A lone tryptophan, with many arginines for company, marks this site on the DUF2344 domain-containing protein from Chthonomonadaceae.

Target sequence: MPKFLLIFSKDEPVRWLGHLDILRTFERAIRRAELPIAFSAGFNPREKIVFASALGTGITGGAERAVIELTQTIDPTDLLNRLNVTLPDGLYLHHCEELPPTLEKSALSGYDRGEYEVTLSLSAGITVLHIEQGIATLLNSDAVLIEREKEGKSKTVDIRPNLFALSLVEESVTETRATIRMRVGQGENGTAKPGEVVTALAQHLPGEKVTLRRSHRVRPIQRDVENARSLSAASEPISEELQV

The starting design was a 94-residue helical minibinder: MLSEREREELEEFERSLKEFKELQERIKESFYEDDLDDDEDEVDKLRAILQMIRFAAEDLGDEDFSRIYEEFAEKYEKIKRRFNEIIEKRKSSQ

Predicted structure:
């Protein structure tokens, strides 16, 4: 049965919805659009929709990935337009394409990194230089230790191996706000959560308070691939190179 | 008799109403201007829950569910208006 890649955004109106809420919202939207969705087998059949990675409560996203399976082919533009009519404010499809069988597996696999823009709340007196120096200190550290709780127990974890990039967005600093960009691991090779990176950054500032105000995943990143995995490869010449 | 899907929709609708009421009560107790960022987050959470209520009410289709949604939408607008008033008061006192 034909499968379709969906690229969508999760915005402020639904920011506080969790992954299961988003999943159920898509299920409702698909049903209301009267799309010929395929269903799972068993006692409690569910719409066949799979996400590349979960996007948690409080996090917005700009280019999230999902695959749906239909019982018949539909024009991808028609599919996109019909779903956008039935999705609530704050969820929006930017792209839809039919997946050839050779690309179905790769459409969702290996998205174990994320690129984020994070807005910080600053206390008075925190400057561009303070933030830049804190970032440099963090990136030059051999380890970045944070505390995680699991089943009521605290565990020390080193997130440095999963912090691939961290930078201050130019001209974003105000008396109360700043924006940083980061690329972090979020899969089988380990995880560094944006909030953990912000907590660690705050520890390298001169006694000032810095907290996470907003977290936005610009896009999930596929492991070992230079470019965003594009399904247009089936319609174009072979890509030039993959980044190491 | 409700289908399995309709039962799930009703359960989600009822859960969302409960979550809204609980958050509404917490907001009434916590709006003391200590941290406007936290207050904004609570108002935004109410909006997200309200959208879940709306979405479920539309699928259930009965006028009773639509009326309940409208009641909760009005509650949200009152809370949002109060939050905006607190923001304006804080700014004018700066």
């Amino acid at each position: 049965m034909p499968k379709f890649l969906l690229i969508f955004s999760k915005d402020e109106p639904v920011r506080w919805l969790g992954h299961l809420d988003i999943l159920r919202t898509f299920e409702r939207a698909i049903r209301r659009a009267e799309l010929p969705i395929a269903f799972s087998a068993g006692f409690n059949p569910r719409e066949k929709i799979v996400f590349a990675s979960a996007l948690g409560t409080g996090i917005t996203g700009g280019a999230e990935r999902a695959v749906i399976e239909l019982t018949q082919t539909i024009d991808p533009t028609d599919l996109l337009n019909r779903l956008n009519v039935t999705l609530p404010d704050g969820l929006y499809l930017h792209h839809c394409e039919e997946l050839p069988p050779t690309l179905e597996k790769s459409a969702l696999s290996g998205y174990d990194r994320g690129e984020y823009e994070v807005t910080l709340s600053l206390s008075a007196g925190i400057t561009v230089l303070h933030i830049e120096q804190g970032i440099a200190t963090l990136l030059n550290s051999d380890a970045v230790l944070i505390e995680r709780e699991k089943e009521g127990k605290s565990k020390t974890v080193d997130i440095r191996p999963n912090l691939f990039a961290l930078s201050l967005v130019e001209e974003s600093v105000t008396e109360t706000r700043a924006t940083i960009r980061m690329r972090v691991g979020q899969g089988e090779n380990g995880t560094a959560k944006p909030g953990e990176v912000v907590t660690a950054l705050a520890q390298h500032l001169p006694g000032e308070k810095v907290t996470l105000r907003r977290s936005h995943r610009v896009r999930p990143i596929q492991r070992d691939v230079e470019n965003a995995r594009s399904l247009s490869a089936a319609s174009e010449p072979i890509s030039e190179e993959l980044q190491v | 008799m409700l289908s399995e899907r309709e039962r799930e929709e009703l359960e989600e609708f009822e859960r969302s109403l409960k979550e809204f009421k609980e958050l509404q009560e917490r907001i009434k107790e916590s709006f003391y201007e200590d941290d406007l960022d936290d207050d904004e987050d609570e108002v935004d959470k109410l909006r997200a829950i309200l959208q879940m209520i709306r979405f479920a009410a539309e699928d259930l289709g009965d006028e009773d569910f639509s009326r309940i949604y409208e009641e909760f939408a009005e509650k949200y607008e009152k809370i949002k208006r109060r939050f905006n008033e607190i923001i304006e008061k804080r700014k004018s006192s700066q």

The binder's second helix lay across the target's Trp16 and Leu17, while its first helix met the target's Arg28, Arg31 and Arg46. All structures and outcomes here were computed, and none was measured. Each mutant was compared with the parent sequence it was made from, the best design up to that point.

## Arg47 to Glu

The binder's Arg47, in the second helix, rested against the target's Pro13 and formed a salt bridge with its Asp89. The Glu variant was predicted to bind far worse and was discarded. It could not be placed reliably on the target, plausibly because reversing the charge turned attraction to Asp89 into repulsion.

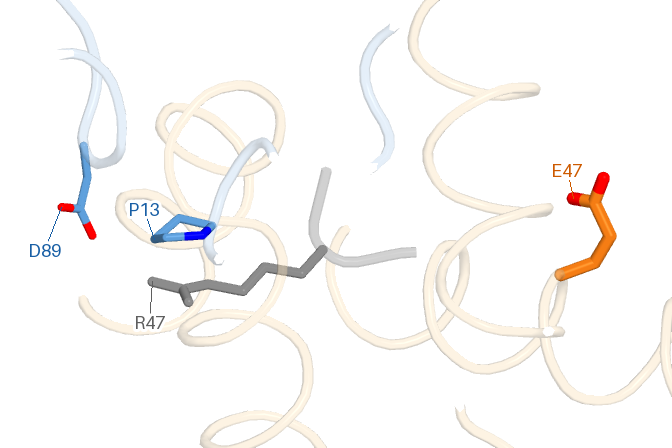
Arg47 to Glu, laid onto the parent's pose, with the old side chain gray, the new one orange, and target Pro13 and Asp89 blue. These views use one predicted model apiece and draw its polar contacts as dashes; the text counts only contacts that most of the models share.

## Phe55 to Leu

Further along that helix, Phe55 leaned on the target's Thr25, Arg28 and Pro88. In a word, the prediction for Leu was better, and this became the parent sequence. Leu55 gave up Thr25, kept Arg28 and Pro88, and gained a backbone hydrogen bond with target Arg32. The smaller side chain may have let the helix settle more comfortably.

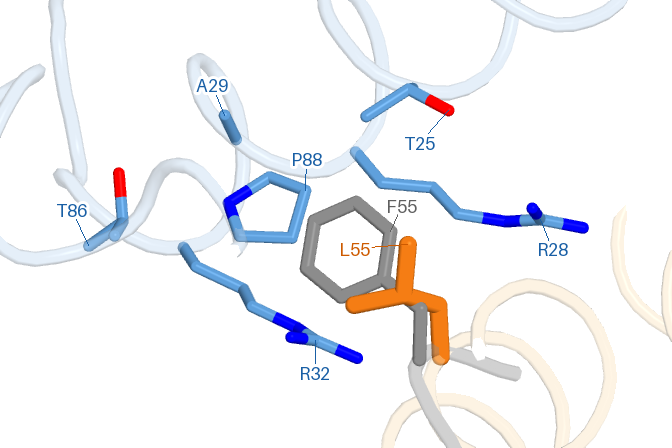
Phe55 to Leu, with target Thr25, Arg28, Arg32 and Pro88.

## Glu9 to Gln

In the binder's first helix, Glu9 paired with the target's Arg28 and Arg31. Introduced here, Gln was neutral for predicted binding and was not kept. The amide only grazed Arg31, so those salt bridges seemed dispensable, perhaps because the binder's Asp59 engaged the same arginines.

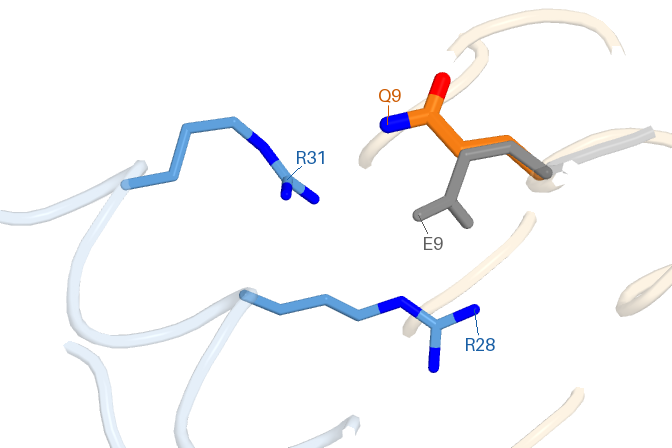
Glu9 to Gln, with target Arg28 and Arg31.

## Asp44 to Phe

Asp44, in the second helix, bridged to the target's Arg15 and Arg214 but also sat near the like charge of target Glu12. With Phe, the binder was expected to bind less avidly than the parent sequence, so Asp stayed. The ring merely brushed target Glu12 and Trp16, and binder Glu9 lost its bridge to target Arg28. Apparently a useful acid had been traded for bulk with little to rest on.

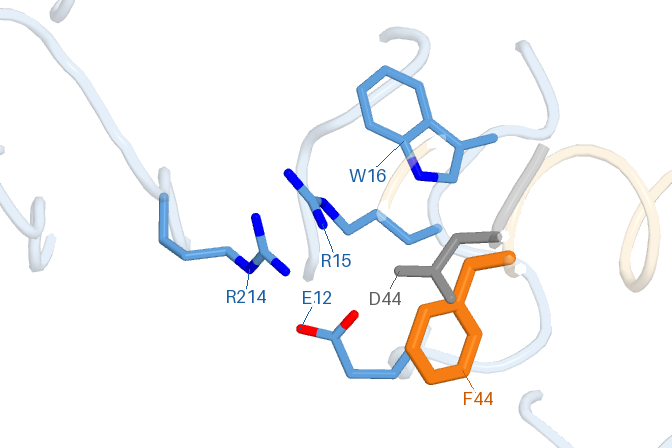
Asp44 to Phe, with target Glu12, Arg15, Trp16 and Arg214.

## Ser3 to Thr

Ser3, in the binder's opening loop, made no lasting contact with the target. The Thr variant was predicted to bind about as well and was left behind. Thr did not engage the target either, which probably explains the indifference.

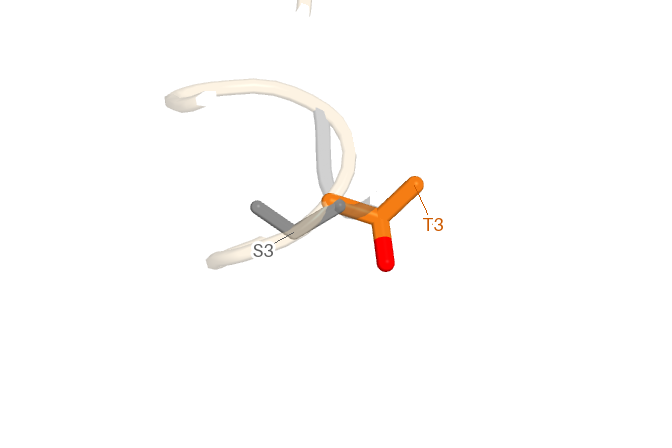
Ser3 to Thr, with no target residue near enough to draw.

## Glu40 to Asp

From the second helix, Glu40 formed salt bridges with the target's Arg213 and Arg214. The computed verdict on Asp was, in short, far worse, and Glu remained. Asp40 held no steady contact, and binder Asp37 lost its bridge to target Arg177, along with its packing and backbone hydrogen bond to Arg213. With the charge unchanged, the likely problem was reach, since Asp is one methylene shorter.

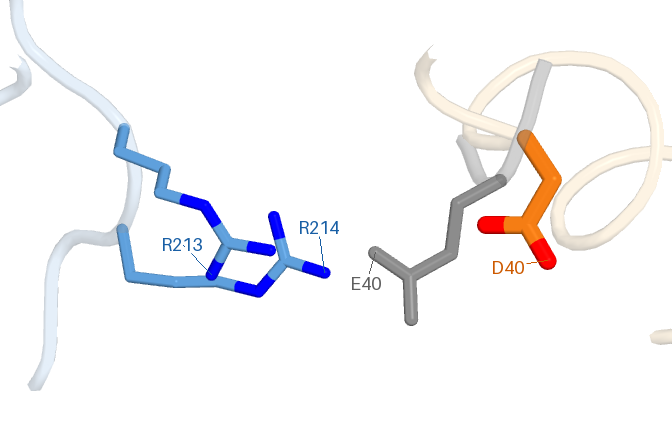
Glu40 to Asp, with target Arg213 and Arg214.

## Asp59 to Ala

Late in the second helix, Asp59 lay against the target's Arg28 and paired with it, Arg31 and Arg32. In this binder, Ala was a neutral change for modelled binding and was not adopted. It barely reached Arg31. The contacts do not explain why so large a loss cost so little.

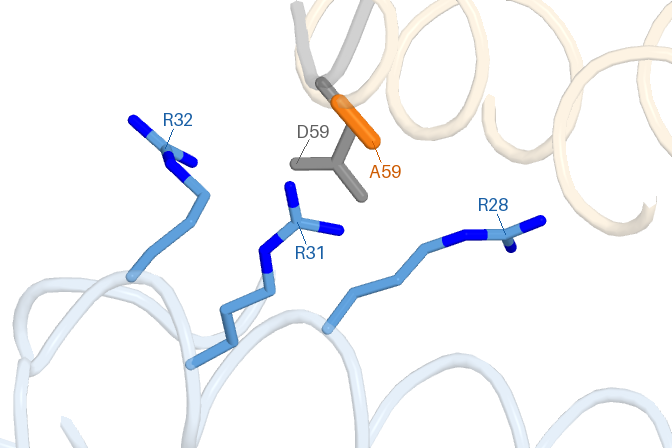
Asp59 to Ala, with target Arg28, Arg31 and Arg32.

## Glu40 to Gly

This mutation removed the binder's Glu40 side chain, the partner of target Arg213 and Arg214. The mutant was expected to bind far less avidly than the parent sequence and was dropped. No trustworthy bound arrangement emerged. Gly may have loosened the helix, but together with the Asp result, this suggested a need for a carboxylate at full length.

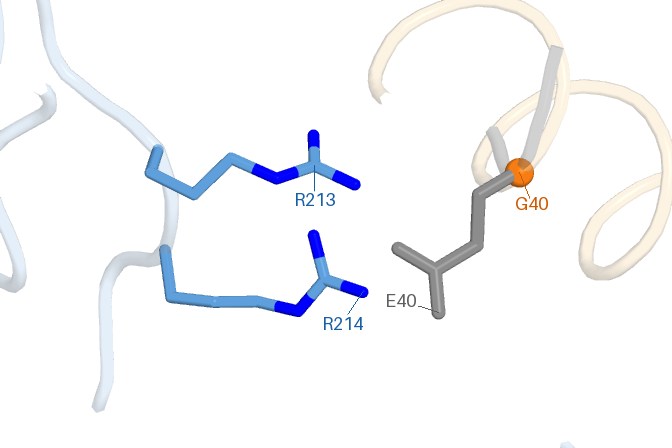
Glu40 to Gly, laid onto the parent's pose, with target Arg213 and Arg214.

## Asp41 to Leu

Next door, the binder's Asp41 touched target Trp16 and bridged to target Arg15, Arg213 and Arg214. The Leu variant was predicted to bind far worse and was set aside. Its position on the target was uncertain. Leu could suit a tryptophan, but presumably could not stand in for an acid among arginines.

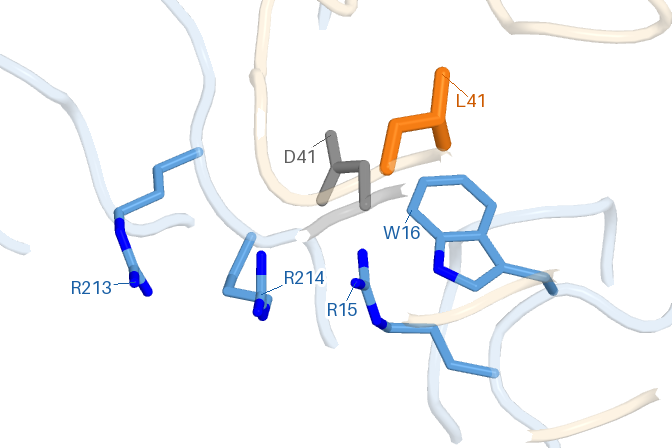
Asp41 to Leu, with target Arg15, Trp16, Arg213 and Arg214.

## Ser16 to Lys

The binder's Ser16, in the first helix, had no regular partner on the target. If I had to sum up the prediction for Lys in a word, it would be better, and the mutation was carried forward. Lys16 reached the target's Asp21 to form a salt bridge. That probably drove the gain, even though binder Asp37 lost its backbone hydrogen bond to target Arg213, and binder Asp41 its bridge to target Arg15.

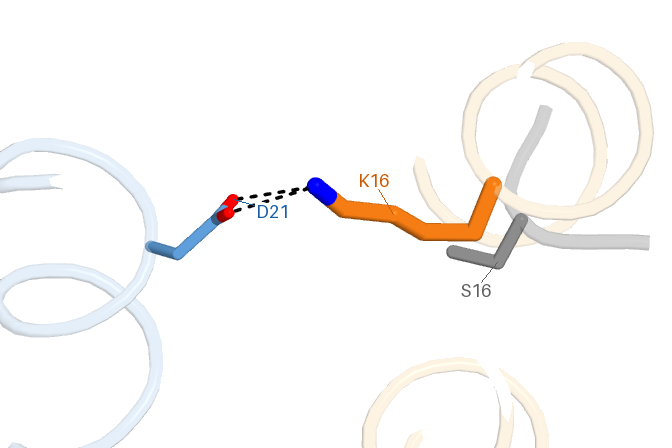
Ser16 to Lys, with target Asp21.

## Lys45 to Met

Lys45, in the second helix, lay against the target's Trp16. Met was a large setback for predicted binding, so Lys stayed. Met still rested on Trp16, but target Arg31 lost its packing with binder Arg5 and its bridge to binder Glu9. Lysine's charge may have mattered, through attraction to the aromatic ring or to the binder's own acids, though the contacts do not establish this.

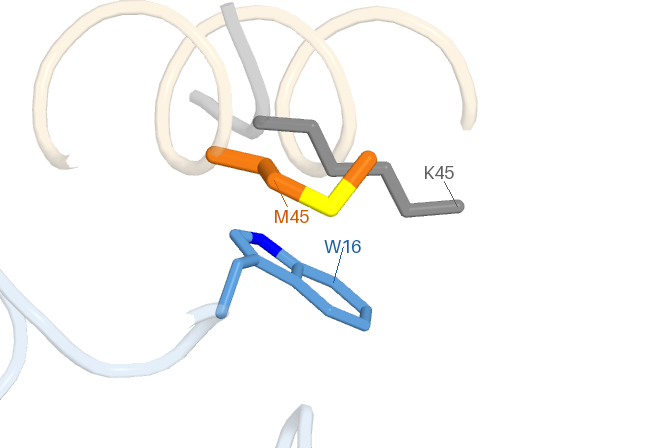
Lys45 to Met, with target Trp16.

## Gln51 to Leu

Gln51, in the second helix, only skimmed the target's Pro13, Val14, Pro88 and Asp89. With Leu, the binder was expected to bind more avidly than the parent sequence, which it replaced. Leu51 settled against Pro88, and binder Ala48 gained contact with target Trp16, while binder Leu55 and Asp59 stopped packing against Pro88 and target Arg28, respectively. A hydrophobic side chain likely suited this largely nonpolar patch better than an amide.

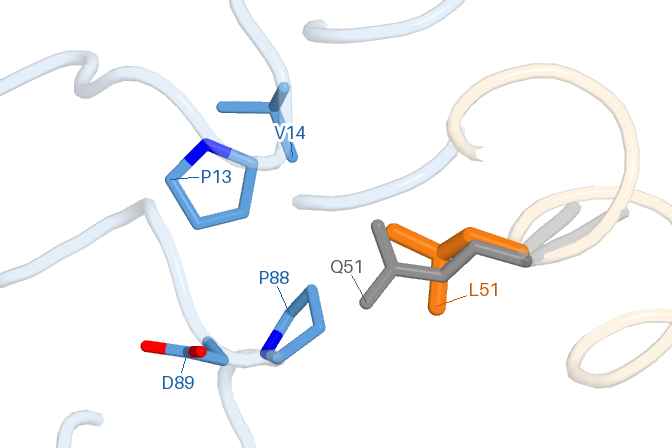
Gln51 to Leu, with target Pro13, Val14, Pro88 and Asp89.

## Asp44 to Glu

By now the binder's Asp44 had no steady salt bridges and still sat near target Glu12. The Glu variant was predicted to bind about as well and was not retained. It bridged to target Arg15 and Arg214 and hydrogen-bonded to target Trp16, while binder Arg47 paired with target Glu12. Lingering repulsion from Glu12, or the cost of shedding water, may have offset these additions.

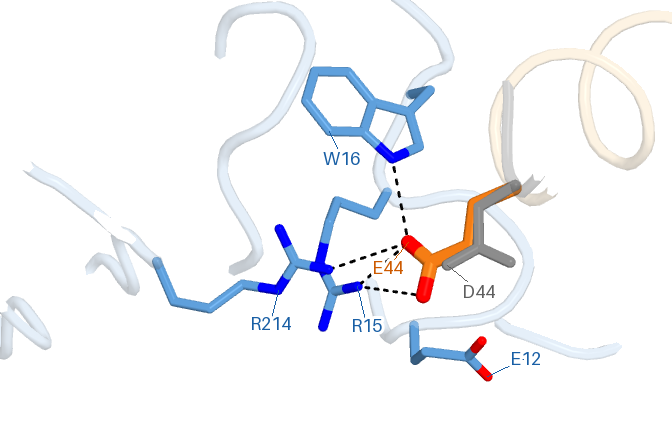
Asp44 to Glu, with target Glu12, Arg15, Trp16 and Arg214.

## Lys89 to Glu

Lys89, in the binder's third helix, made no persistent target contact. The word for the computed effect of Glu was neutral, and the parent sequence stood. Glu89 found no partner either, so the charge reversal was probably too remote to matter.

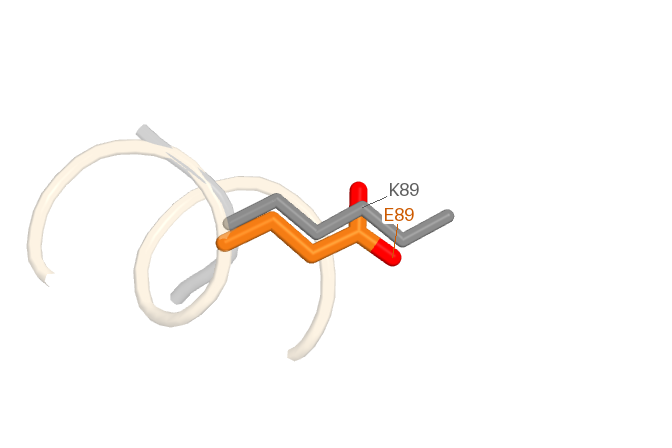
Lys89 to Glu, with no target residue near enough to draw.

## Lys45 to Met, alongside Leu51

The binder's Lys45 still rested on target Trp16 when this mutation recurred in the newer parent sequence. Met was again a large setback for predicted binding and was rejected. This time the complex could not be modelled with confidence, strengthening the suspicion that a long nonpolar chain was not enough here.

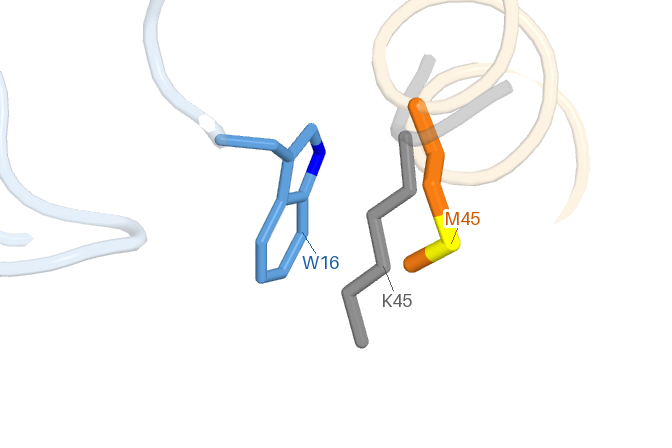
Lys45 to Met in the Leu51 background, with target Trp16.

## Glu12 to Asp

The binder's own Glu12, in the first helix, sat near the like-charged target Asp21. With Asp, the binder was expected to bind about as avidly as the parent sequence, which was kept. Asp12 gained a bridge to target Arg28 but stayed close to Asp21, so any repulsion probably persisted.

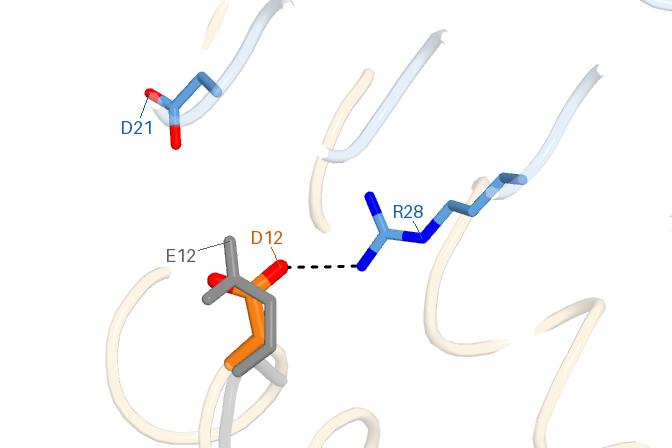
Binder Glu12 to Asp, with target Asp21 and Arg28.

## Glu8 to Asp

Glu8, in the first helix, paired with the target's Arg46. The Asp variant was predicted to bind about as well and was not taken up. The salt bridge survived, suggesting that either acid could span this gap.

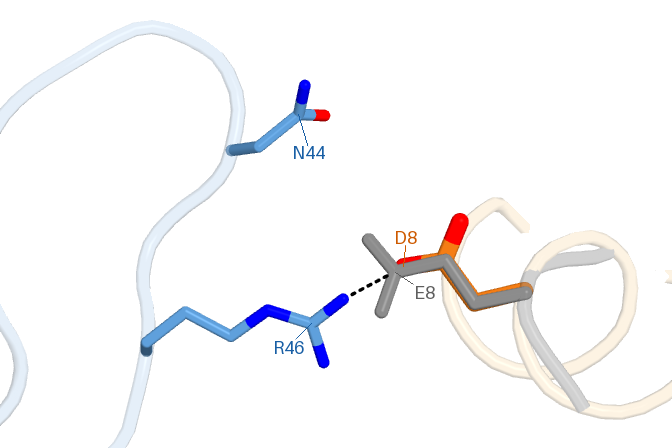
Glu8 to Asp, with target Asn44 and Arg46.

## What the predictions favored

The best design combined Phe55 to Leu, Ser16 to Lys and Gln51 to Leu. It was predicted to bind far better than the start, with a confidently modelled interface.

Final sequence: MLSEREREELEEFERKLKEFKELQERIKESFYEDDLDDDEDEVDKLRAILLMIRLAAEDLGDEDFSRIYEEFAEKYEKIKRRFNEIIEKRKSSQ

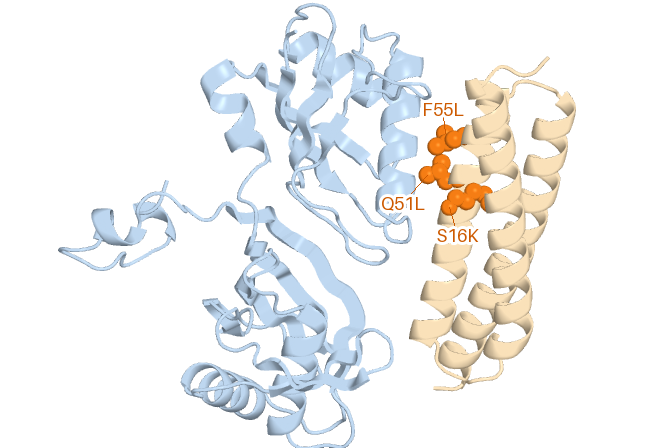
The whole final complex, with the target pale blue, the binder pale orange, and the mutated side chains Lys16, Leu51 and Leu55 as orange spheres.

The predictions favored an interface carried by the binder's second helix. At one end, Asp37, Glu40 and Asp41 presented acids to the arginines around target Arg213, with Glu40 apparently needing its full length. Next came the positive side chains, Lys45 on target Trp16 and Arg47, which began beside target Pro13 and Asp89. Leucines were preferred at binder positions 51 and 55, against target Pro88 and Arg28, while the untested Ala48 and Met52 covered target Leu17. On the first helix, the favored addition was a lysine able to reach target Asp21.

The changes to avoid, by these predictions, were shortening the binder's Glu40, putting hydrophobic residues in place of its Asp41, Asp44 or Lys45, and reversing the charge of its Arg47. Salt bridges alone were a poor guide: those of binder Glu9 or Asp59 could be spared individually, and new ones from positions 12 and 44 brought no clear predicted gain.